# Mutating a minibinder against an SH3b domain-containing protein

The target is an SH3b domain-containing protein from Actinomycetes.

Target sequence: MILGGAFLTAPAASAASLPSACNLIVTQTKEASTSVNLRSGPGTSYTSLGILATGVDFTEYCTKDYAWSYGKVTSGANKGKTGWVKYSLLNPVES

Starting binder: SVEEEFYALIDEFDAALQAGRREEALRLFARLAAIAVKNPDNDAFQDSLEGVVQAAVDGGLPEPDLEEARREYGLSEEQAQRALRFIREVARRR

Computed backbone of the complex, before any changes:
Amino acid sequence: MILGGAFLTAPAASAASLPSACNLIVTQTKEASTSVNLRSGPGTSYTSLGILATGVDFTEYCTKDYAWSYGKVTSGANKGKTGWVKYSLLNPVES
Amino acid sequence: SVEEEFYALIDEFDAALQAGRREEALRLFARLAAIAVKNPDNDAFQDSLEGVVQAAVDGGLPEPDLEEARREYGLSEEQAQRALRFIREVARRR
């Protein structure tokens, strides 16, 4: 079935690999309220993986104590990347 | 420890907010603000409080009354005013 070495980590690895720092589990659609860094970890000292423009969609999976959101970018130039965004720079998108 | 207390209050705030227990959520919010302002060098507390303010605004909560938390945590007048200014500044960004 799977040819060895395939990068099929998204479905199972994503569910199984939520970071241990992410202790408030939530799934919510959000968007960047301003230009924000997508970071490799929950803090400003972690490497930026890219910049999300204002309005870029982000599926929030969980947070570290309302400080940092972990999730997946679902629109824009960084679509498909996972990482951390400061919680307070995301707005809920329900309507 | 103060860390254990803070993060236990974060968990309680989240549960109260999600359940629509608004008065309880406001009391917990006020306590979180008090702890953060008494520990200004703890960047993690500041970061979490900023998110708590935003979650409260997004959930339609009014500004918390700090009088009880001020007495409970021994806030100076300066600390209470700093906490209120921080809450208002974060809330205004919306």
């Amino acid at each position: 079935m799977i040819l060895g070495g395939a990068f099929l980590t998204a479905p199972a690895a994503s569910a199984a690999s939520l970071p241990s720092a992410c202790n408030l589990i939530v799934t919510q659609t959000k968007e960047a309220s301003t230009s924000v860094n997508l970071r490799s970890g929950p803090g400003t000292s972690y490497t930026s993986l890219g910049i999300l423009a204002t309005g870029v969609d982000f599926t929030e999976y969980c947070t570290k104590d309302y400080a940092w959101s972990y999730g997946k970018v679902t629109s824009g130039a960084n679509k498909g990347k996972t990482g951390w965004v400061k919680y307070s720079l995301l707005n809920p998108v329900e309507s | 420890s103060v860390e254990e207390e803070f993060y236990a209050l974060i968990d309680e705030f989240d549960a109260a907010l999600q359940a629509g227990r608004r008065e309880e959520a406001l009391r917990l919010f006020a306590r979180l603000a008090a702890i953060a302002v008494k520990n200004p060098d703890n960047d993690a507390f500041q970061d979490s409080l900023e998110g708590v303010v935003q979650a409260a605004v997004d959930g339609g909560l009014p500004e918390p009354d700090l009088e009880e938390a001020r007495r409970e945590y021994g806030l100076s007048e300066e600390q209470a005013q700093r906490a209120l200014r921080f809450i208002r500044e974060v809330a205004r960004r919306r």

All structures and binding changes here are computed predictions, not measurements.

## D14M/D47S

Q: What is the predicted binding outcome of D14M/D47S?

A: Greatly impaired binding. In the starting design, D14 in helix 1 packs against and hydrogen-bonds to target Y66, while D47 in helix 3 forms a salt bridge with target K86. Both carboxylates go, and no reliable complex is predicted. Either loss could be responsible.

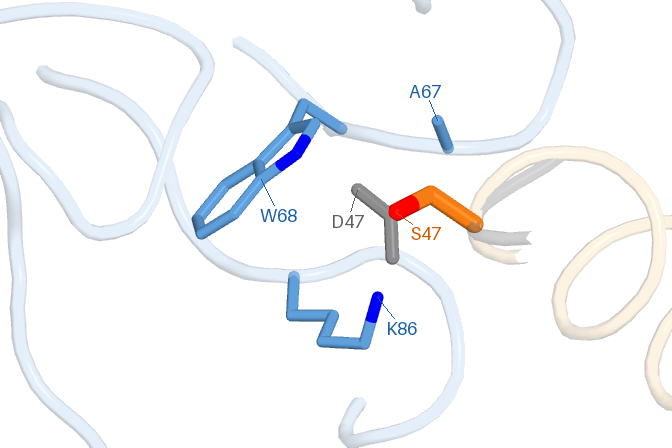
D47S overlaid on the earlier pose near target A67, W68 and K86, with the old side chain gray, the new one orange and target residues blue. Throughout, dashed lines are the polar contacts of just the one model drawn; the text counts only contacts that most of the models share.

## Q54M/D58M

Q: Gain, loss or no change from Q54M/D58M?

A: Essentially no predicted change, so the starting design remains the running best. These helix 3 methionines preserve the packing of position 54 against target S88 and position 58 against target P92. Q54's hydrogen bond to the backbone of target L90 disappears, at little apparent net cost.

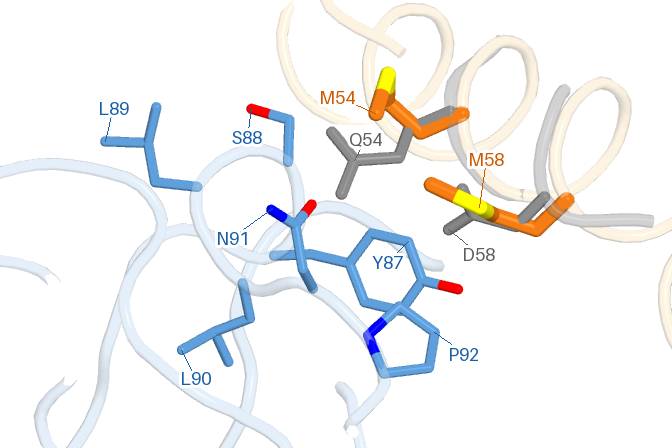
Q54M/D58M beside target residues Y87 to P92.

## F29M/G60R

Q: Does F29M/G60R weaken binding to the target?

A: No, predicted binding is stronger, and this design becomes the running best. Neither position 29 in helix 2 nor position 60 in a loop touches the target consistently, before or after. Direct contacts do not explain the gain, and neither mutation can be credited alone.

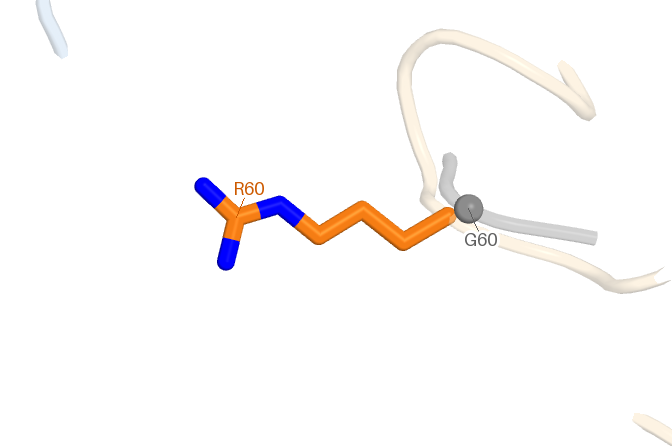
G60R, with no target residue near enough to draw.

## G51F

Q: Does G51F favour or disfavour binding?

A: It strongly disfavours predicted binding. G51 in helix 3 just grazes target Y66 and Y87, and with phenylalanine there the model cannot place the binder reliably. The helix probably lies too close to these tyrosines to admit another ring.

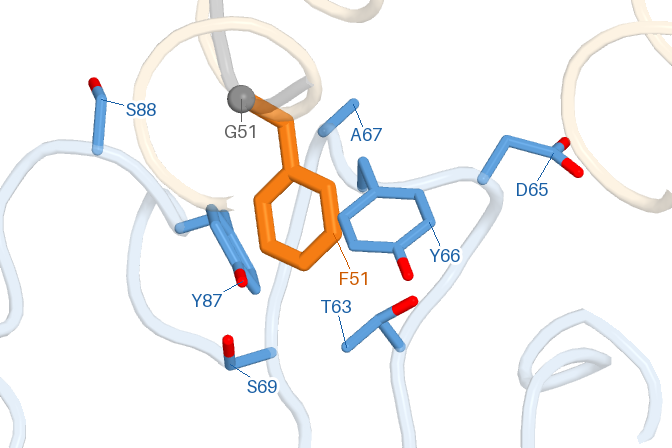
G51F overlaid on the earlier pose, among target residues including Y66, A67 and Y87.

## F13H/E50R

Q: How would you characterise binding after F13H/E50R?

A: Severely impaired, by prediction. F13 in helix 1 rests against target Y66, which histidine only brushes. In helix 3, R50 still packs against target S88 but loses E50's hydrogen bond to it and the salt bridge with target K86. Binder A55 also loses contact with target Y87. Placing a positive charge near a lysine plausibly hurts, though the weakened aromatic packing may too.

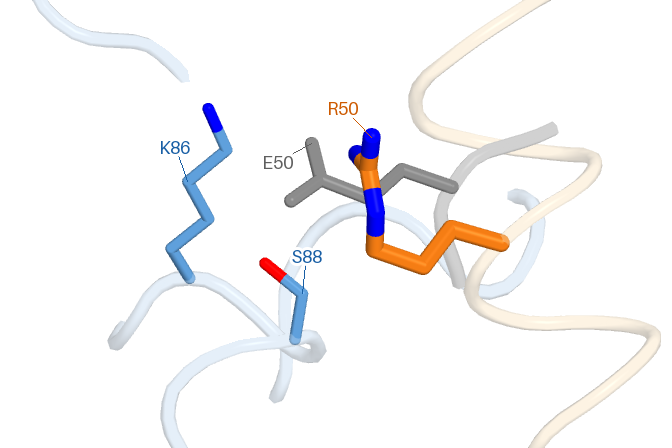
E50R with target K86 and S88.

## D11W/S48D

Q: Is D11W/S48D a gain, a loss or neither?

A: A large predicted loss, with no dependable pose. D11 in helix 1 lies near the like-charged target D65, and S48 in helix 3 hydrogen-bonds to that residue's backbone. The mutations remove one nearby negative charge but introduce another in place of the serine hydroxyl. Tryptophan's bulk may also contribute.

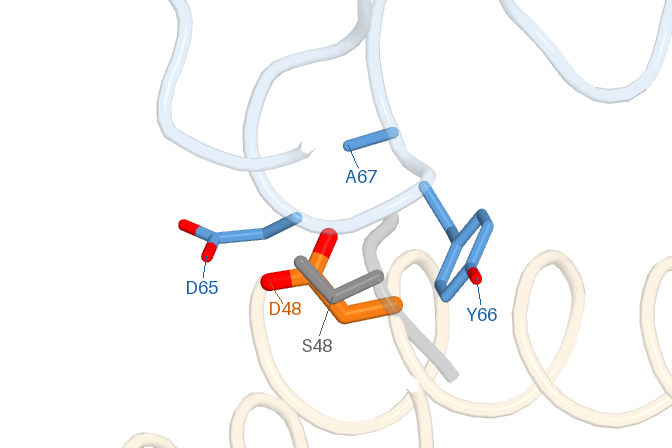
S48D beside target D65, Y66 and A67.

## I10L

Q: Does I10L make this a weaker binder?

A: Yes, it is predicted to be much weaker. I10 in helix 1 packs against target D65. Leucine keeps that contact and adds target Y66, while binder D11 no longer sits near D65. These changes look harmless and do not explain the drop, though isoleucine's particular branching may matter.

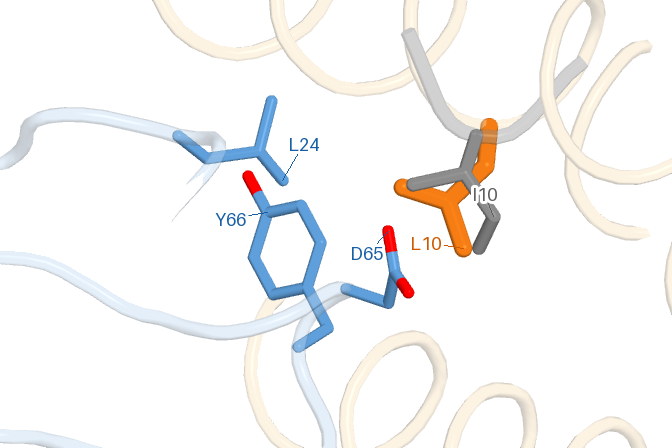
I10L with target L24, D65 and Y66.

## F13M/D14E

Q: Is binding favoured or disfavoured by F13M/D14E?

A: Heavily disfavoured in the model. M13 lacks F13's steady contact with target Y66, and the binder shifts position. E14 retains what D14 does in the running best, packing against target L24 and Y66 and hydrogen-bonding to Y66. The missing ring is a reasonable suspect, but the longer acid could also displace helix 1.

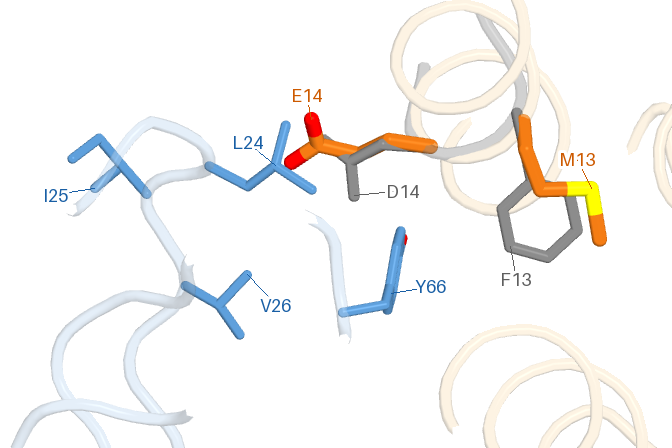
F13M/D14E near target L24, I25, V26 and Y66.

## I10F

Q: What binding outcome is expected from I10F?

A: Greatly impaired binding. Where isoleucine sits against target D65, phenylalanine leaves the model without a credible complex. Since leucine also fares badly, position 10 seems to need a particular shape rather than just a hydrophobic side chain.

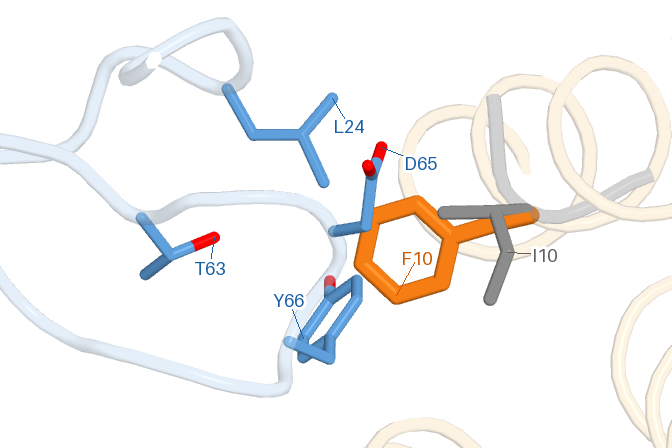
I10F overlaid on the earlier pose near target L24, T63, D65 and Y66.

## D11P/S48E

Q: Gain, loss or no change from D11P/S48E?

A: A large predicted loss, leaving the binder's placement uncertain. Proline removes D11's charge from beside target D65 but can disrupt helix 1. Glutamate cannot donate S48's hydrogen bond to the D65 backbone and brings its own negative charge. Either mutation could be the cause.

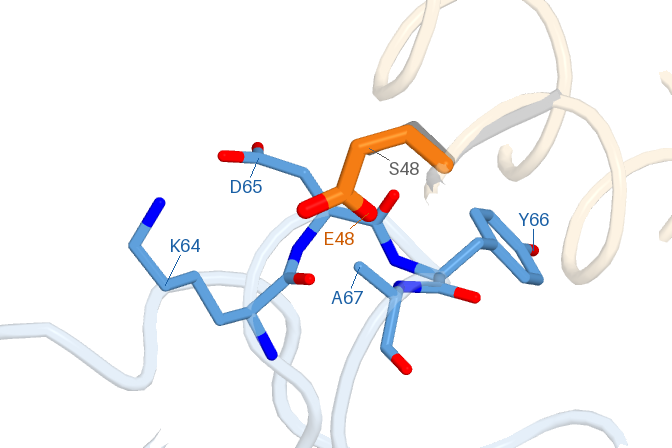
S48E overlaid on the earlier pose beside target K64 to A67.

## V52L

Q: Does V52L weaken binding?

A: No, predicted binding is about the same, and the running best stands. Leucine packs against target Y66 from helix 3, as valine does. Binder I10 gains contact with that tyrosine, while binder E50 loses its hydrogen bond to target S88. A slightly larger nonpolar side chain appears to fit here.

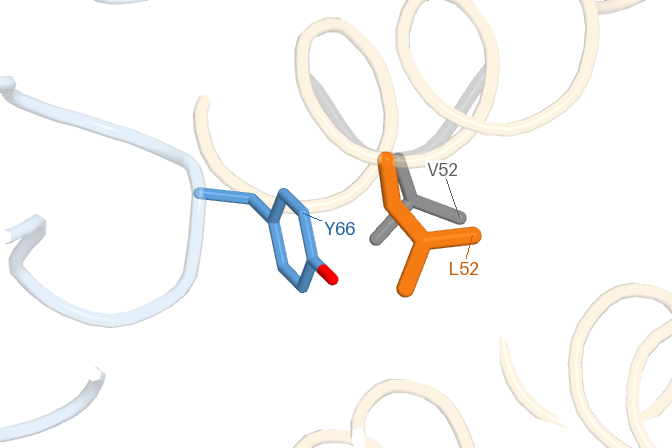
V52L with target Y66.

## R94P

Q: Does R94P favour or disfavour binding?

A: It does neither appreciably in the model, so it is not carried forward. R94, at the binder's C-terminus, hydrogen-bonds to target N91, whereas proline makes no lasting contact. This bond from a loop appears dispensable.

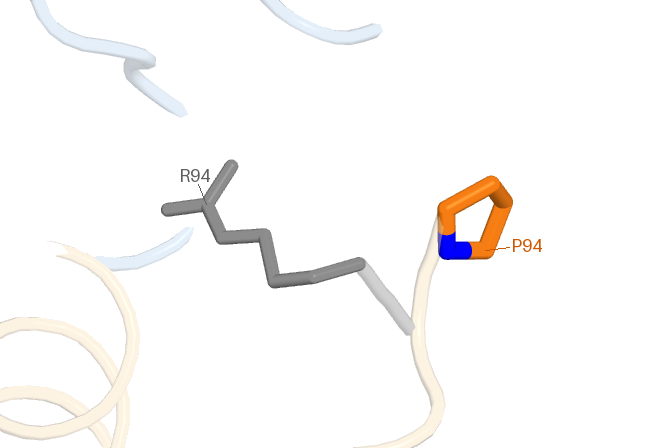
R94P, with the old binder overlaid on the new pose and no target residue near enough to draw.

## G51A

Q: How does predicted binding respond to G51A?

A: It is severely impaired. Just a methyl group added where G51 skims target Y66 and Y87 leaves no reliable pose. Alanine usually stabilises a helix relative to glycine, so this result, alongside G51F, suggests there is no room for a side chain.

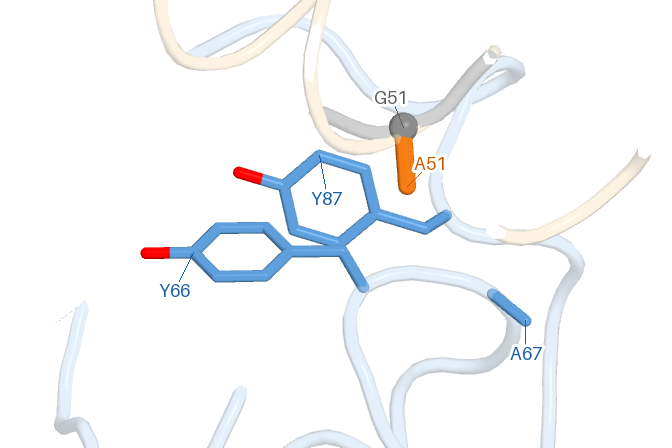
G51A overlaid on the earlier pose near target Y66, A67 and Y87.

## I10R/S48E

Q: Does I10R/S48E bring a gain, a loss or no change?

A: A large predicted loss. Arginine might in principle pair with target D65, but no convincing complex emerges. The design gives up both I10's packing against D65 and S48's hydrogen bond to its backbone. Replacing I10 is costly even alone, so the role of S48E remains unresolved.

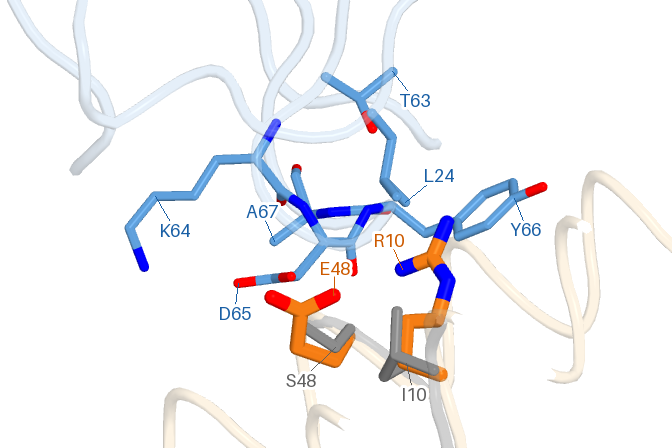
I10R/S48E overlaid on the earlier pose near target L24 and T63 to A67.

## Q54K

Q: Does Q54K make this a weaker binder?

A: No, the model predicts a stronger one, and it becomes the running best. In the F29M/G60R background, Q54 only lightly touches target Y87 and S88. Lysine packs against both and hydrogen-bonds to target N91 and the backbone of target L90. Its slender chain probably lies along the surface and delivers its amino group to these acceptors.

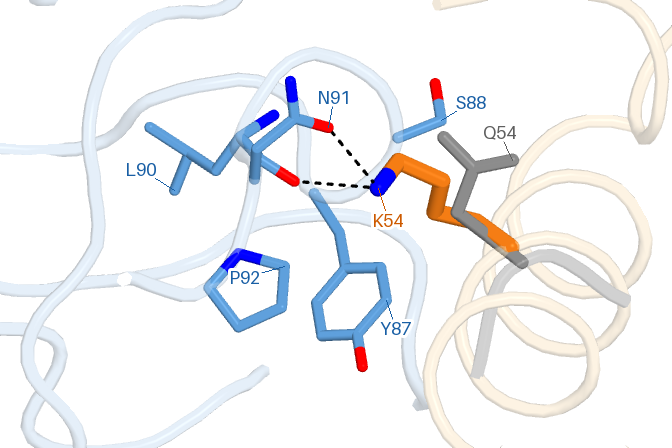
Q54K with target Y87, S88, L90, N91 and P92.

## V52Q

Q: Is binding favoured or disfavoured by V52Q?

A: Strongly disfavoured, according to the prediction. V52 packs against target Y66, and glutamine there yields no trustworthy pose. Since leucine is tolerated, the likely problem is a polar amide where the tyrosine ring needs a nonpolar partner.

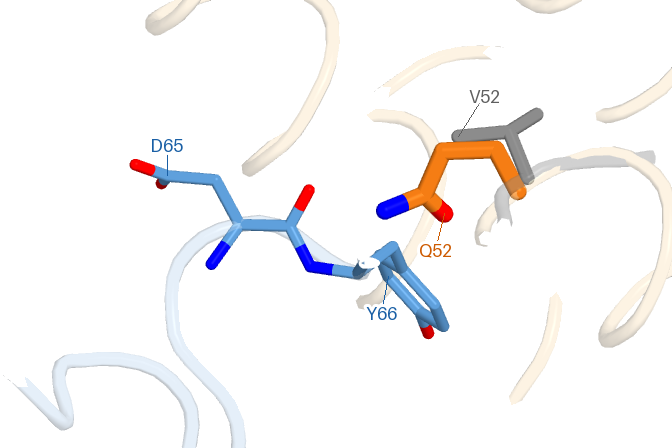
V52Q overlaid on the earlier pose beside target D65 and Y66.

## K54R

Q: What is the predicted binding outcome of K54R?

A: Impaired binding, so lysine stays. Arginine keeps the packing against target S88 but loses contact with target Y87 and the hydrogen bonds to target L90 and N91. Binder R94 bonds to N91 instead. Positive charge alone seems insufficient, and the broad guanidinium group may fit less well than lysine's compact tip.

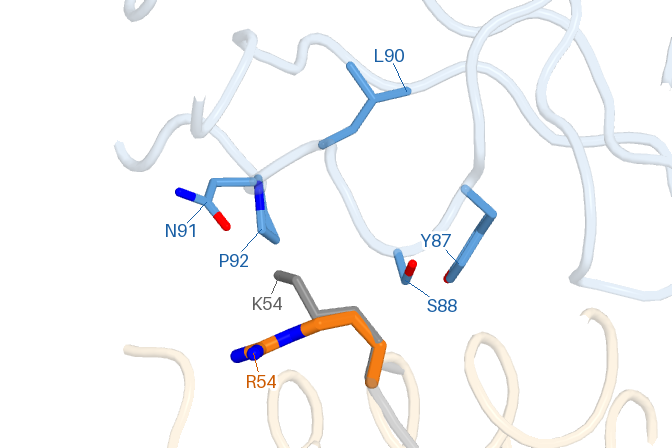
K54R with target Y87, S88, L90, N91 and P92.

## I10F/D47I

Q: Gain, loss or no change from I10F/D47I?

A: A large predicted loss, with no settled pose. I10F alters the packing against target D65, and D47I removes a salt bridge with target K86. Because I10F is already very damaging alone, this says little about D47I.

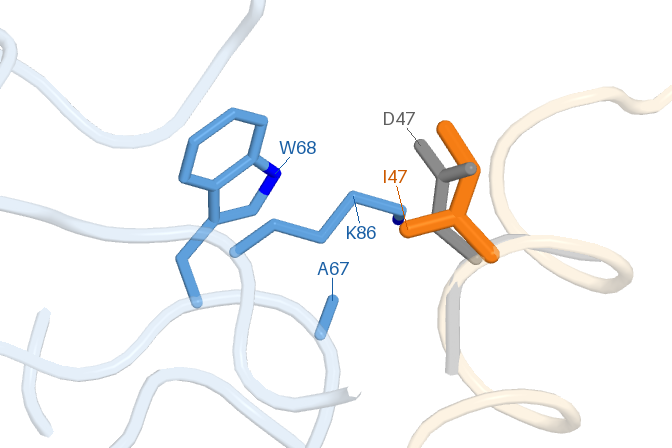
D47I overlaid on the earlier pose near target A67, W68 and K86.

## The final design: F29M/Q54K/G60R

The best design overall carries F29M/G60R and Q54K. It has a confidently modelled interface and is predicted to bind far better than the starting binder.

Final sequence: SVEEEFYALIDEFDAALQAGRREEALRLMARLAAIAVKNPDNDAFQDSLEGVVKAAVDGRLPEPDLEEARREYGLSEEQAQRALRFIREVARRR

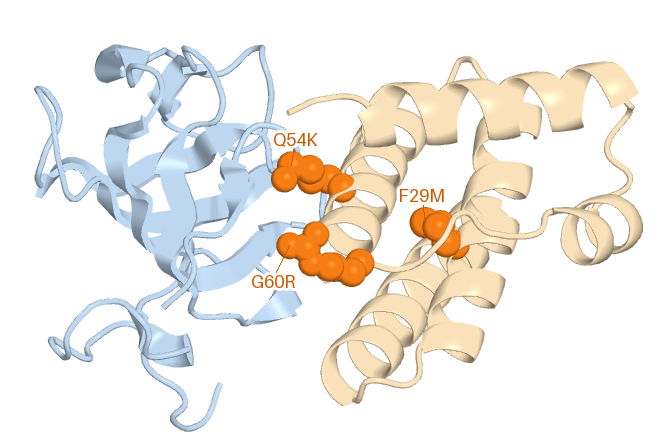
The final complex, with the target pale blue, the binder pale orange and side chains that differ from the start as orange spheres.

## What this target wants from a binder

The predictions favour a close fit of helices 1 and 3 around the target's D65 and Y66 loop. On the binder, that means isoleucine at 10, valine or leucine at 52, and glycine at 51, where the helix passes target Y66 and Y87. Binder Y7 and A55 add packing but are never varied.

They also favour keeping binder F13 and D14 against target Y66, S48 bonded to the backbone of target D65, and the acids D47 and E50 paired with target K86. These residues are only changed in double mutations, so their individual importance is inferred.

At binder position 54, lysine is the best residue tried, reaching target Y87, S88, L90 and N91. M29 and R60 help as a pair without steady target contact, while positions 58 and 94 appear tolerant.

The predictions argue against a side chain at 51, a polar residue at 52, arginine in place of K54 and, less certainly, an acid at 48 or a positive charge at 50. Even conservative swaps such as I10L can be costly.